# Shaping a minibinder against ISCU

Our target was the eukaryotic iron-sulfur cluster assembly enzyme ISCU.

Target sequence: MAALRVTGGRAAAALLRAGPMGLAGPTAGYHEKVVDHYENPRNVGSLDKSAKNVGTGLVGAPACGDVMKLQVEVDKNGKIIDARFKTFGCGSAIASSSLATEWIKGKTVDEALKIRNTDIAKELCLPPVKLHCSMLAEDAIKAALADYKLKQDPKKEEPEKKAAKA

Starting minibinder: SPDDEREKMELIMEMLRVMIAMIKRMIERMEESEMDEDFREAMLEMMRFFLRMVRDFLRDLENGGEFDEELFERFREIFRDLYPYFQ

A model of the two together, with the target as the first chain:
């Protein structure tokens, strides 16, 4: 993919300038736990979405520009033995999904469904304006587990096998 | 001063025009990329929605609408998150 160049002089420079506080960098102004998860994300990657024991949650918040994919692998006993994520977004969105995967590993499906955005927000010390990032992580967990549960129900075929073309 | 306000608003509108042009190019490049298909489509959906929001925001300003500084700064944040991804 070729590099994209910004043109327009003053306007381009102003677009790329750091926020009103003057702080630079994707982690500026965040709590150290957010910085840790951003710089050292846990469980980055993908699982085979076609596997019967894998649930995939793909959620987004268009208003904040976040896209989050969270996947779980569940064993025969209903325990989450692996969790992976890919997230595009601000530092708090990445940290929220990273923390979420860390917390749900080893839990049962029912235990993981009890995780709330407020738990994530408290752990990461998210400011009020960033609470939607923790809500997105909760939504991703729920979507992944719902997808997993649908695959376990008796049904004629798996809906995800018929993926639309890109 | 009234002249300073007008100059600031002109810069903001030009920033929005540059942002729109850049987002369109980002969408084109994302459409052609080979990657995780479901993640790529989700990114495209988000980027197309973002483009619509920025275009509507600029249109409202061109029609004499009130400047929502908080929303404008949110757009700048999203754009700055996107920009490095395409470098």
């Amino acid at each position: 993919m070729a590099a994209l160049r910004v043109t327009g002089g003053r306007a381009a420079a102003a677009l790329l300038r750091a926020g009103p506080m003057g702080l630079a960098g994707p982690t500026a102004g965040y709590h150290e736990k957010v910085v840790d998860h951003y710089e050292n994300p846990r469980n980055v990657g993908s699982l085979d979405k076609s596997a019967k024991n894998v649930g995939t949650g793909l959620v987004g918040a268009p208003a904040c520009g976040d896209v989050m994919k969270l996947q779980v692998e569940v064993d025969k006993n209903g325990k989450i033995i692996d969790a992976r994520f890919k997230t595009f977004g601000c530092g708090s969105a990445i940290a929220s999904s990273s923390l979420a995967t860390e917390w749900i590993k080893g839990k049962t499906v029912d235990e993981a469904l009890k995780i709330r955005n407020t738990d994530i927000a408290k752990e990461l010390c998210l400011p009020p304006v960033k609470l939607h990032c923790s809500m997105l992580a909760e939504d991703a967990i729920k979507a992944a587990l719902a997808d997993y549960k649908l695959k376990q129900d008796p049904k004629k075929e798996e809906p995800e096998k018929k993926a639309a073309k890109a | 001063s009234p002249d300073d306000e007008r100059e600031k608003m002109e810069l903001i509108m030009e920033m929005l025009r540059v942002m729109i042009a850049m987002i369109k190019r980002m969408i084109e490049r994302m459409e052609e990329s080979e990657m995780d298909e479901d993640f790529r489509e989700a990114m495209l959906e988000m980027m197309r929605f973002f483009l619509r929001m920025v275009r509507d925001f600029l249109r409202d300003l061109e029609n004499g609408g009130e400047f929502d500084e908080e929303l404008f700064e949110r757009f700048r944040e999203i754009f700055r998150d996107l920009y490095p991804y395409f470098q």

All structures and changes in binding were predicted by computation, and none was confirmed by measurement.

## The surface around the target's F88

We began with M46L+F49Y, in the binder's second helix. M46 lay against the target's G65, V67 and F88, and F49 against its P62. Benchmarked against the starting design, the variant ranked far lower for predicted binding. It could not be placed reliably on the target. Perhaps branched leucine fitted this surface less well than flexible methionine, although the round did not separate the two replacements.

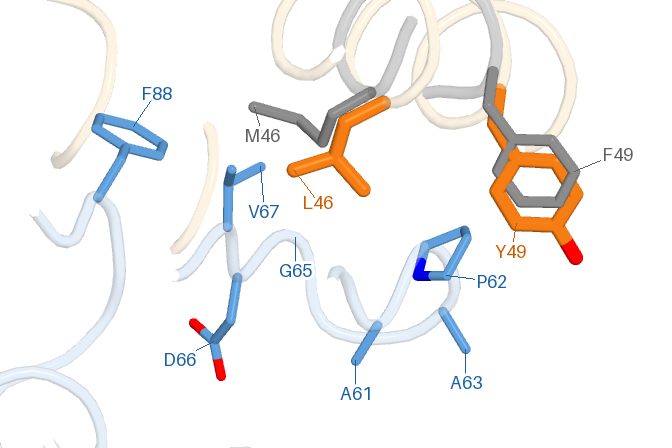
M46L+F49Y beside the target's P62, G65, V67 and F88, with old side chains in gray, new ones in orange and target residues in blue. Only one of the repeated predictions is pictured each time, with dashes for its possible hydrogen bonds; some don't hold up in repeat predictions, and the text doesn't count them.

Round two, again from the starting design, tried D81L+Y85R in the third helix. D81 only grazed the target's F88, G89 and C90, while Y85 rested on that same F88. Modeling suggested that the binder gained affinity, and both replacements were carried forward. L81 now packed against all three target residues, R85 kept the F88 contact, and the binder's R80 gained a hydrogen bond to the backbone of target L16. Leucine plausibly suited this largely nonpolar patch better than a carboxylate, which is costly to bury, though either replacement could have contributed.

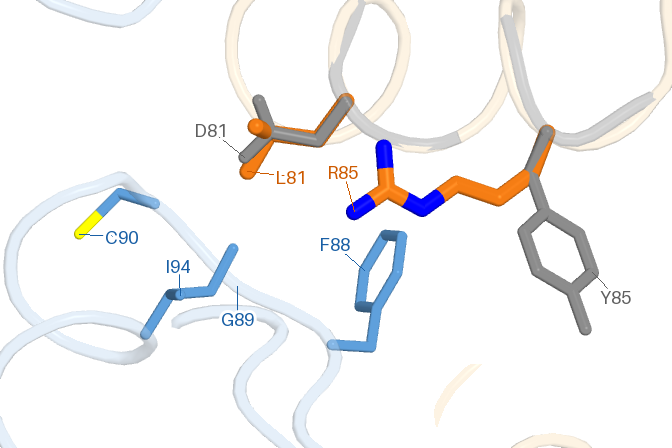
D81L+Y85R beside the target's F88, G89 and C90.

## The target's N-terminal stretch and the binder's third helix

Round three brought M15V+Y83F. M15, in the first helix, touched the target's A11, A14 and L15, and Y83, in the third, touched its L16. Under this variant, the interaction was predicted to be strongly disfavoured relative to the best design so far. No dependable bound structure emerged. Valine may have been too short to span the patch, or the tyrosine hydroxyl may have mattered.

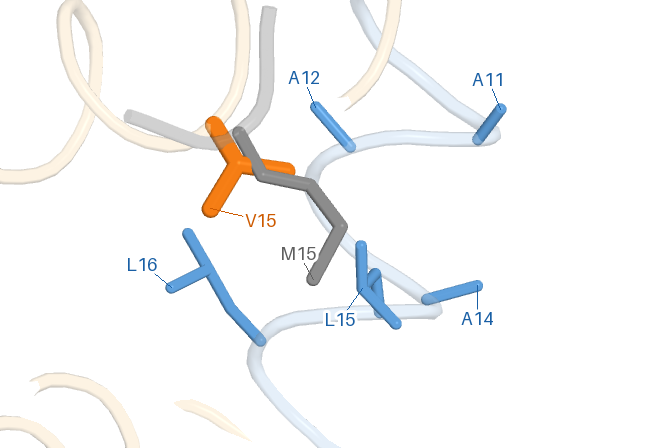
M15V beside the target's A11, A14 and L15.

Next came E14L+I78Y. In the first helix, E14 leaned on the target's A11, and in the third, I78 sat against its C64 and G65. With these replacements, the modelled interaction was severely undermined. The binder's position became uncertain, so we could only guess at the cause: packing against a glycine brings a side chain close to the backbone, where a tyrosine ring may have lacked room.

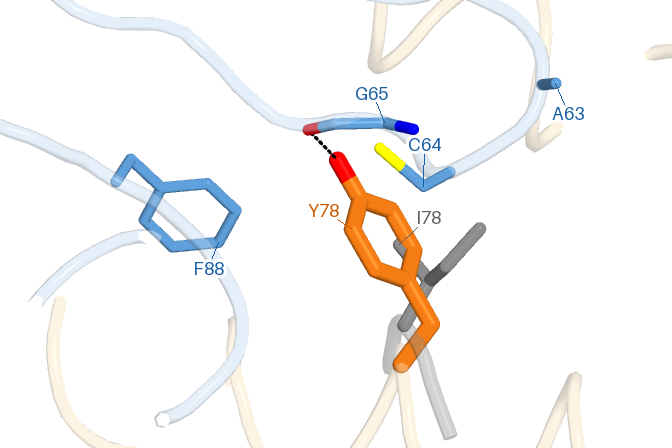
I78Y beside the target's C64, G65 and F88.

Round five combined L11A+R29F+L82A. In the first helix, L11 touched the target's R10 and A11, while R29 had no lasting partner. L82, in the third, met the target's F88. By the model's reckoning, this was a much weaker binder than the best design so far. It yielded no trustworthy complex. Trimming two leucines probably removed useful nonpolar packing, though the new phenylalanine could also have done harm.

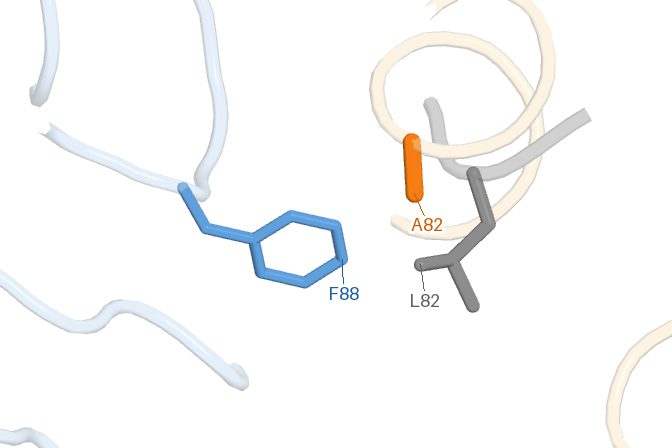
L82A beside the target's F88.

In round six we saw M22S+E77K. M22, in the first helix, had no stable contact at this stage, and E77, in the third, formed a salt bridge with the target's K130. Set against the best design so far, the variant ranked far lower for predicted binding. Its placement was unresolved, but a lysine facing another lysine would be expected to turn attraction into repulsion. Serine might also have weakened the first helix.

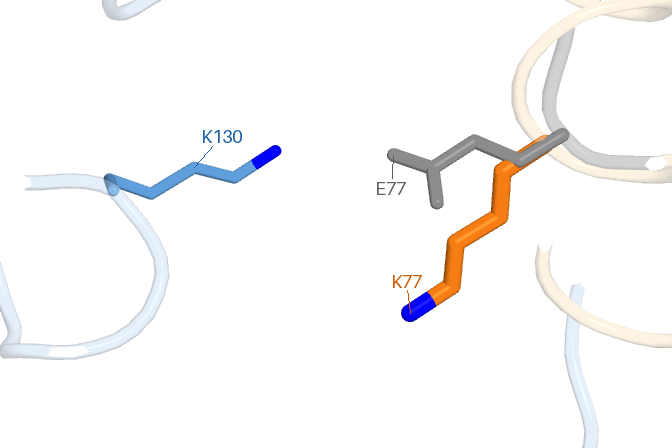
E77K near the target's K130, with the variant laid onto the earlier design's pose.

Round seven tried M15I+E73I+R76Y. M15 covered the target's A11, A14 and L15. In the third helix, E73 touched the target's P20, and R76 hydrogen-bonded to the backbone of its A14 and R17. Modeling suggested a large loss of affinity, with no reliable arrangement of the two chains. Tyrosine could hardly have reproduced arginine's several hydrogen-bond donors, and position 15 had again received a shorter, branched side chain. Both were plausible causes, but neither was isolated.

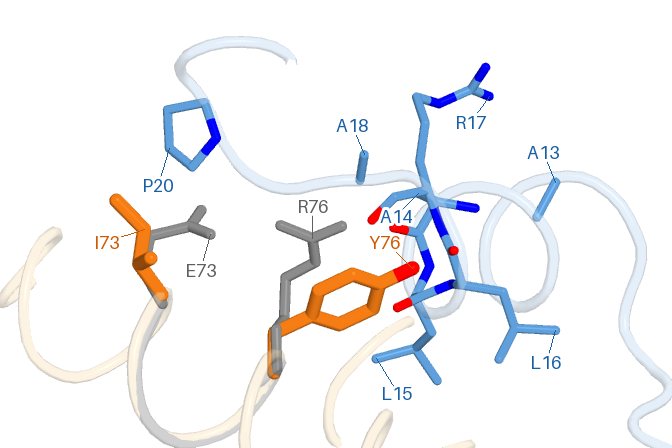
E73I+R76Y near the target's A14, R17 and P20, with the variant laid onto the earlier design's pose.

## The target's P62 patch and its lysines

Round eight paired F49Y+P84R. F49 lay on the target's P62 and A63, while P84, late in the third helix, had no regular contact. Under this variant, the interaction was predicted to be favoured, and both replacements joined the best design so far. Y49 kept the same partners, and R84 just brushed the target's Y38. Elsewhere, binder R25 gained a hydrogen bond to the backbone of target R5 and binder R29 reached target L4, while binder D36 lost a hydrogen bond to target S46.

The local contacts did not explain the gain, although removing a proline may have steadied the helix. Since tyrosine was acceptable here, suspicion for round one shifted toward M46L.

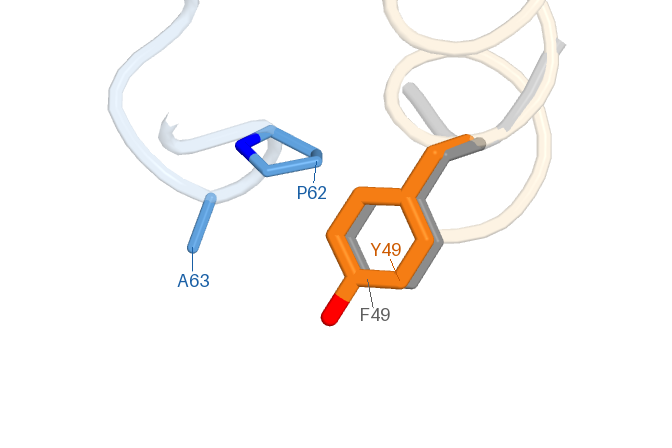
F49Y beside the target's P62 and A63.

Then came M22Y+D38W. M22 by now rested on the target's L4, R5 and V6. D38, in the second helix, formed salt bridges with the target's K49 and K69 and touched its L58. With this pair, the computed interaction was badly undermined, and the binder found no convincing position. Tryptophan could not supply the negative charge that those lysines probably favoured, and either large ring might have crowded the interface.

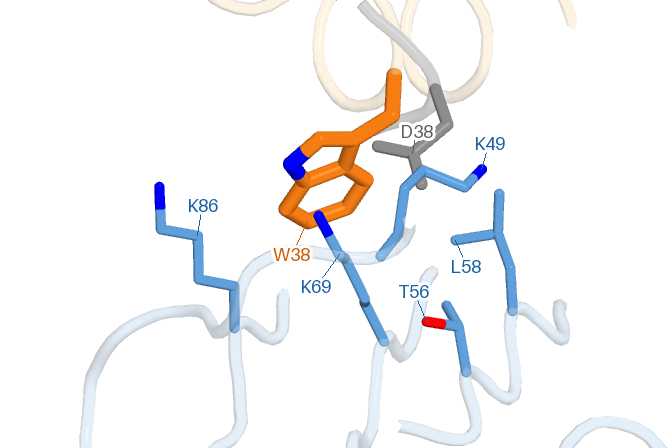
D38W near the target's K49, L58 and K69, with the variant laid onto the earlier design's pose.

Round ten made I78F+R80S in the third helix. I78 contacted the target's C64 and G65, and R80 lay along its L16 and A18. By the model's reckoning, the variant bound much more weakly than the best design so far. F78 met the target's G65 and F88 but left C64, and S80 held no steady contact. The binder's V18 and E45 gained packing, but its R76 lost the hydrogen bond to target R17, and its M53 and L81 lost target A63 and G89, respectively. Serine likely lacked the reach, and the ring may have nudged the helix aside.

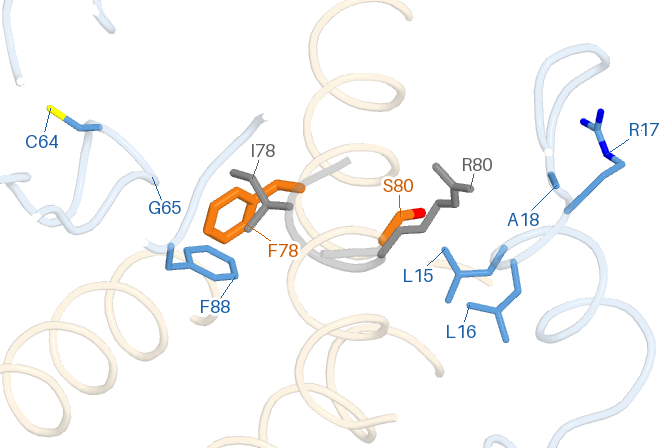
I78F+R80S beside the target's L16, A18, C64, G65 and F88.

## The target's strands, from V67 to K86 and F88

Round eleven introduced M13K+M35E+M43L. Neither M13, in the first helix, nor M35, in the following loop, consistently touched the target. M43, in the second helix, sat on the target's V67 and F88. Benchmarked against the best design so far, the variant ranked higher for predicted binding, and all three replacements were kept.

E35 formed a salt bridge with the target's K86, L43 preserved the old packing, and K13 remained without a partner. The binder's D36 regained target S46 and packed against K86, while its D38 slipped off target L58. Another acid beside the target's lysines was an appealing explanation, though it was never tested alone.

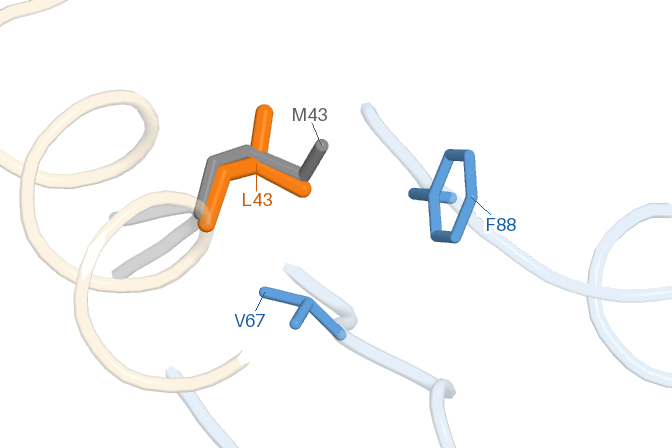
M43L beside the target's V67 and F88.

Round twelve tried D38E+L43K+R84K. D38 paired with the target's K49 and K69, L43 covered its V67 and F88, and R84 had no persistent contact. Modeling suggested that the binder lost a great deal of affinity. No credible complex was available to inspect, but burying a lysine against valine and phenylalanine seemed the likeliest cost. The longer acid at position 38 might also have strained the salt bridges.

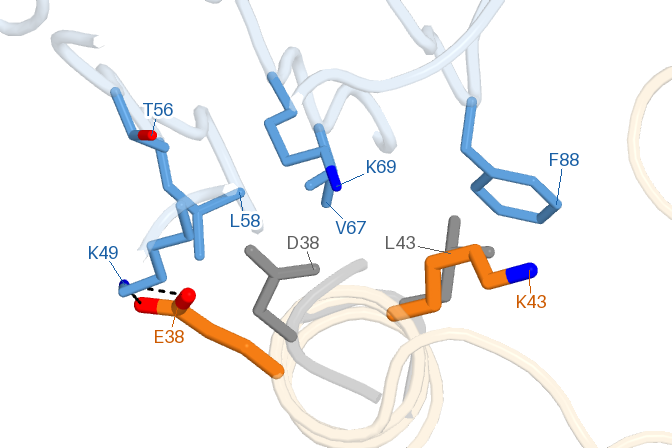
D38E+L43K beside the target's K49, V67, K69 and F88.

In round thirteen we had D3E+M46L. D3, early in the first helix, had no stable target partner, whereas M46 touched the target's P62, G65, V67 and F88. Under this variant, the interaction was predicted to be disfavoured. L46 kept those partners and added the target's D66, but the binder's L43 lost target V67, even as its R84 gained a hydrogen bond to target Y38. Leucine's shape may have disturbed the neighbouring packing, so touching more residues need not have meant fitting better.

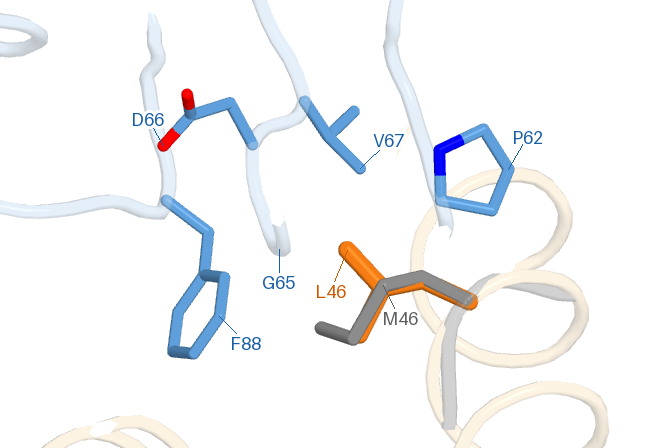
M46L beside the target's P62, G65, D66, V67 and F88.

Round fourteen combined L11M+F39M+Q87N. L11 met the target's R10 and A11. F39, in the second helix, spread across the target's V67, K69, K86 and T87, and the binder's terminal Q87 hydrogen-bonded to the backbone of target L4. With these replacements, the predicted interaction was greatly undermined. M11 lost target R10, M39 lost target K69, and N87 had no lasting contact. The binder's M22 and D36 also gave up packing on target L4 and K86, respectively. Methionine probably lacked the ring's broad face, but all three sites had lost something.

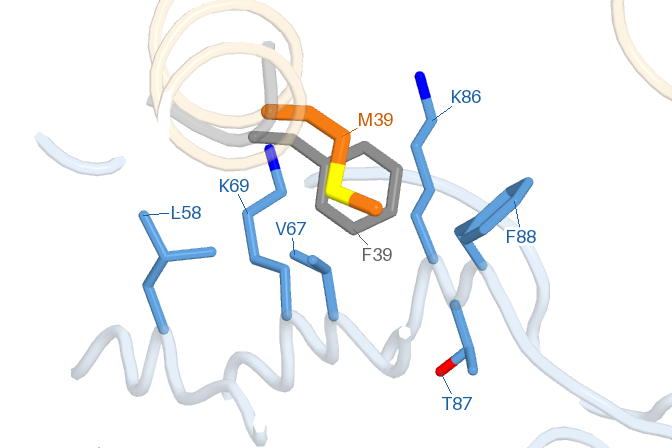
F39M beside the target's V67, K69, K86 and T87.

Next was M19I+M26V+F39L. In the first helix, M19 touched the target's L15 and M26 its L4, while F39 bridged the target's strands as before. By the model's reckoning, this was a far weaker binder than the best design so far. I19 kept its partner, but V26 did not, and L39 retained only target K86. The binder's M22 and D38 also lost packing, although its R80 gained a hydrogen bond to the backbone of target L15. The smaller side chains at 26 and 39 seemed unable to cover the same ground.

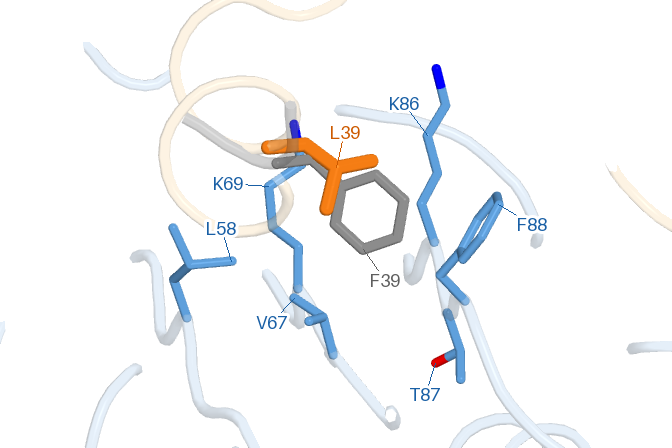
F39L beside the target's V67, K69, K86 and T87.

Round sixteen made M30L+M46L. M30, in the first helix, had no regular target contact, and M46 lay over the target's P62, G65, V67 and F88. Compared with the best design so far, the variant ranked far lower for predicted binding. Again L46 added target D66 while binder L43 lost target V67, and this time binder R80 picked up target R17. The repetition pointed toward M46L as a liability. The contacts did not explain why the drop exceeded that of round thirteen.

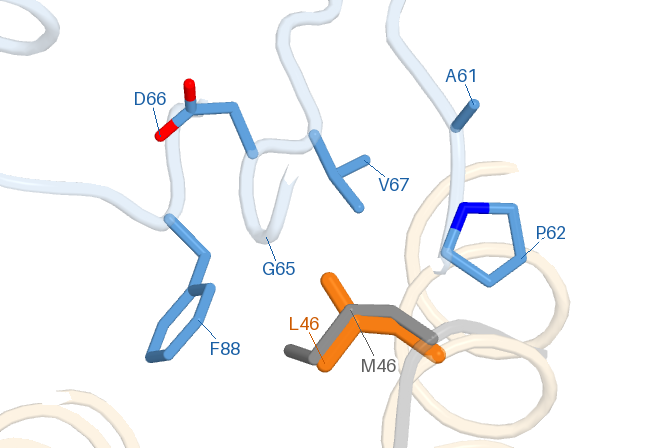
M46L beside the target's A61, P62, G65, D66, V67 and F88.

## The interface as a whole

The overall best design came from round eleven. It carried M13K+M35E+M43L+F49Y+D81L+P84R+Y85R and was predicted to bind far better than the start, with a confidently modelled interface.

Final sequence: SPDDEREKMELIKEMLRVMIAMIKRMIERMEESEEDEDFREALLEMMRYFLRMVRDFLRDLENGGEFDEELFERFREIFRLLYRRFQ

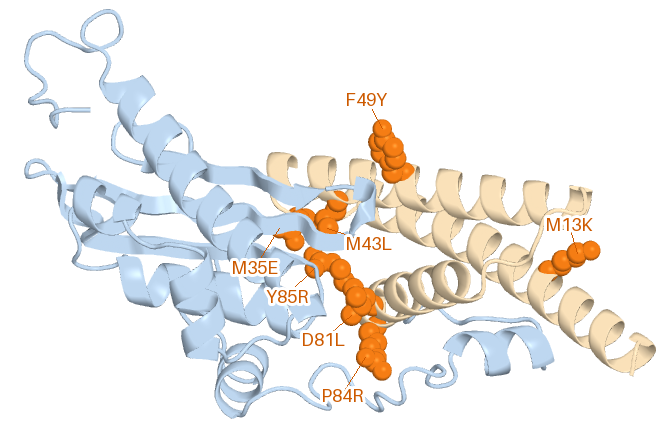
The final complex, with the target in pale blue, the binder in pale orange and side chains that differ from the start as orange spheres.

So what did this target want? Because the replacements always came in groups, our answers remained inferences. The predictions favoured nonpolar cover around the target's V67 and F88, supplied by the binder's F39, L43, M46, L81 and L82, with an aromatic ring at position 49 against target P62. Beside that patch, they favoured acids at binder positions 35, 36 and 38, facing the target's K49, K69 and K86, and another at 77, facing its K130. Along the target's N-terminal stretch, they favoured side chains with reach: the binder's L11, M15, M22, M26 and R80 for packing, and its R76 for hydrogen bonds to the backbone.

The predictions went against variants that shortened those side chains, removed the acid at binder position 38 or 77, put a charge at 43, gave up the ring at 39 or added one at 78. Even a mild replacement depended on its site: leucine for methionine was accepted at position 43, yet every variant carrying it at 46 was predicted to bind less well.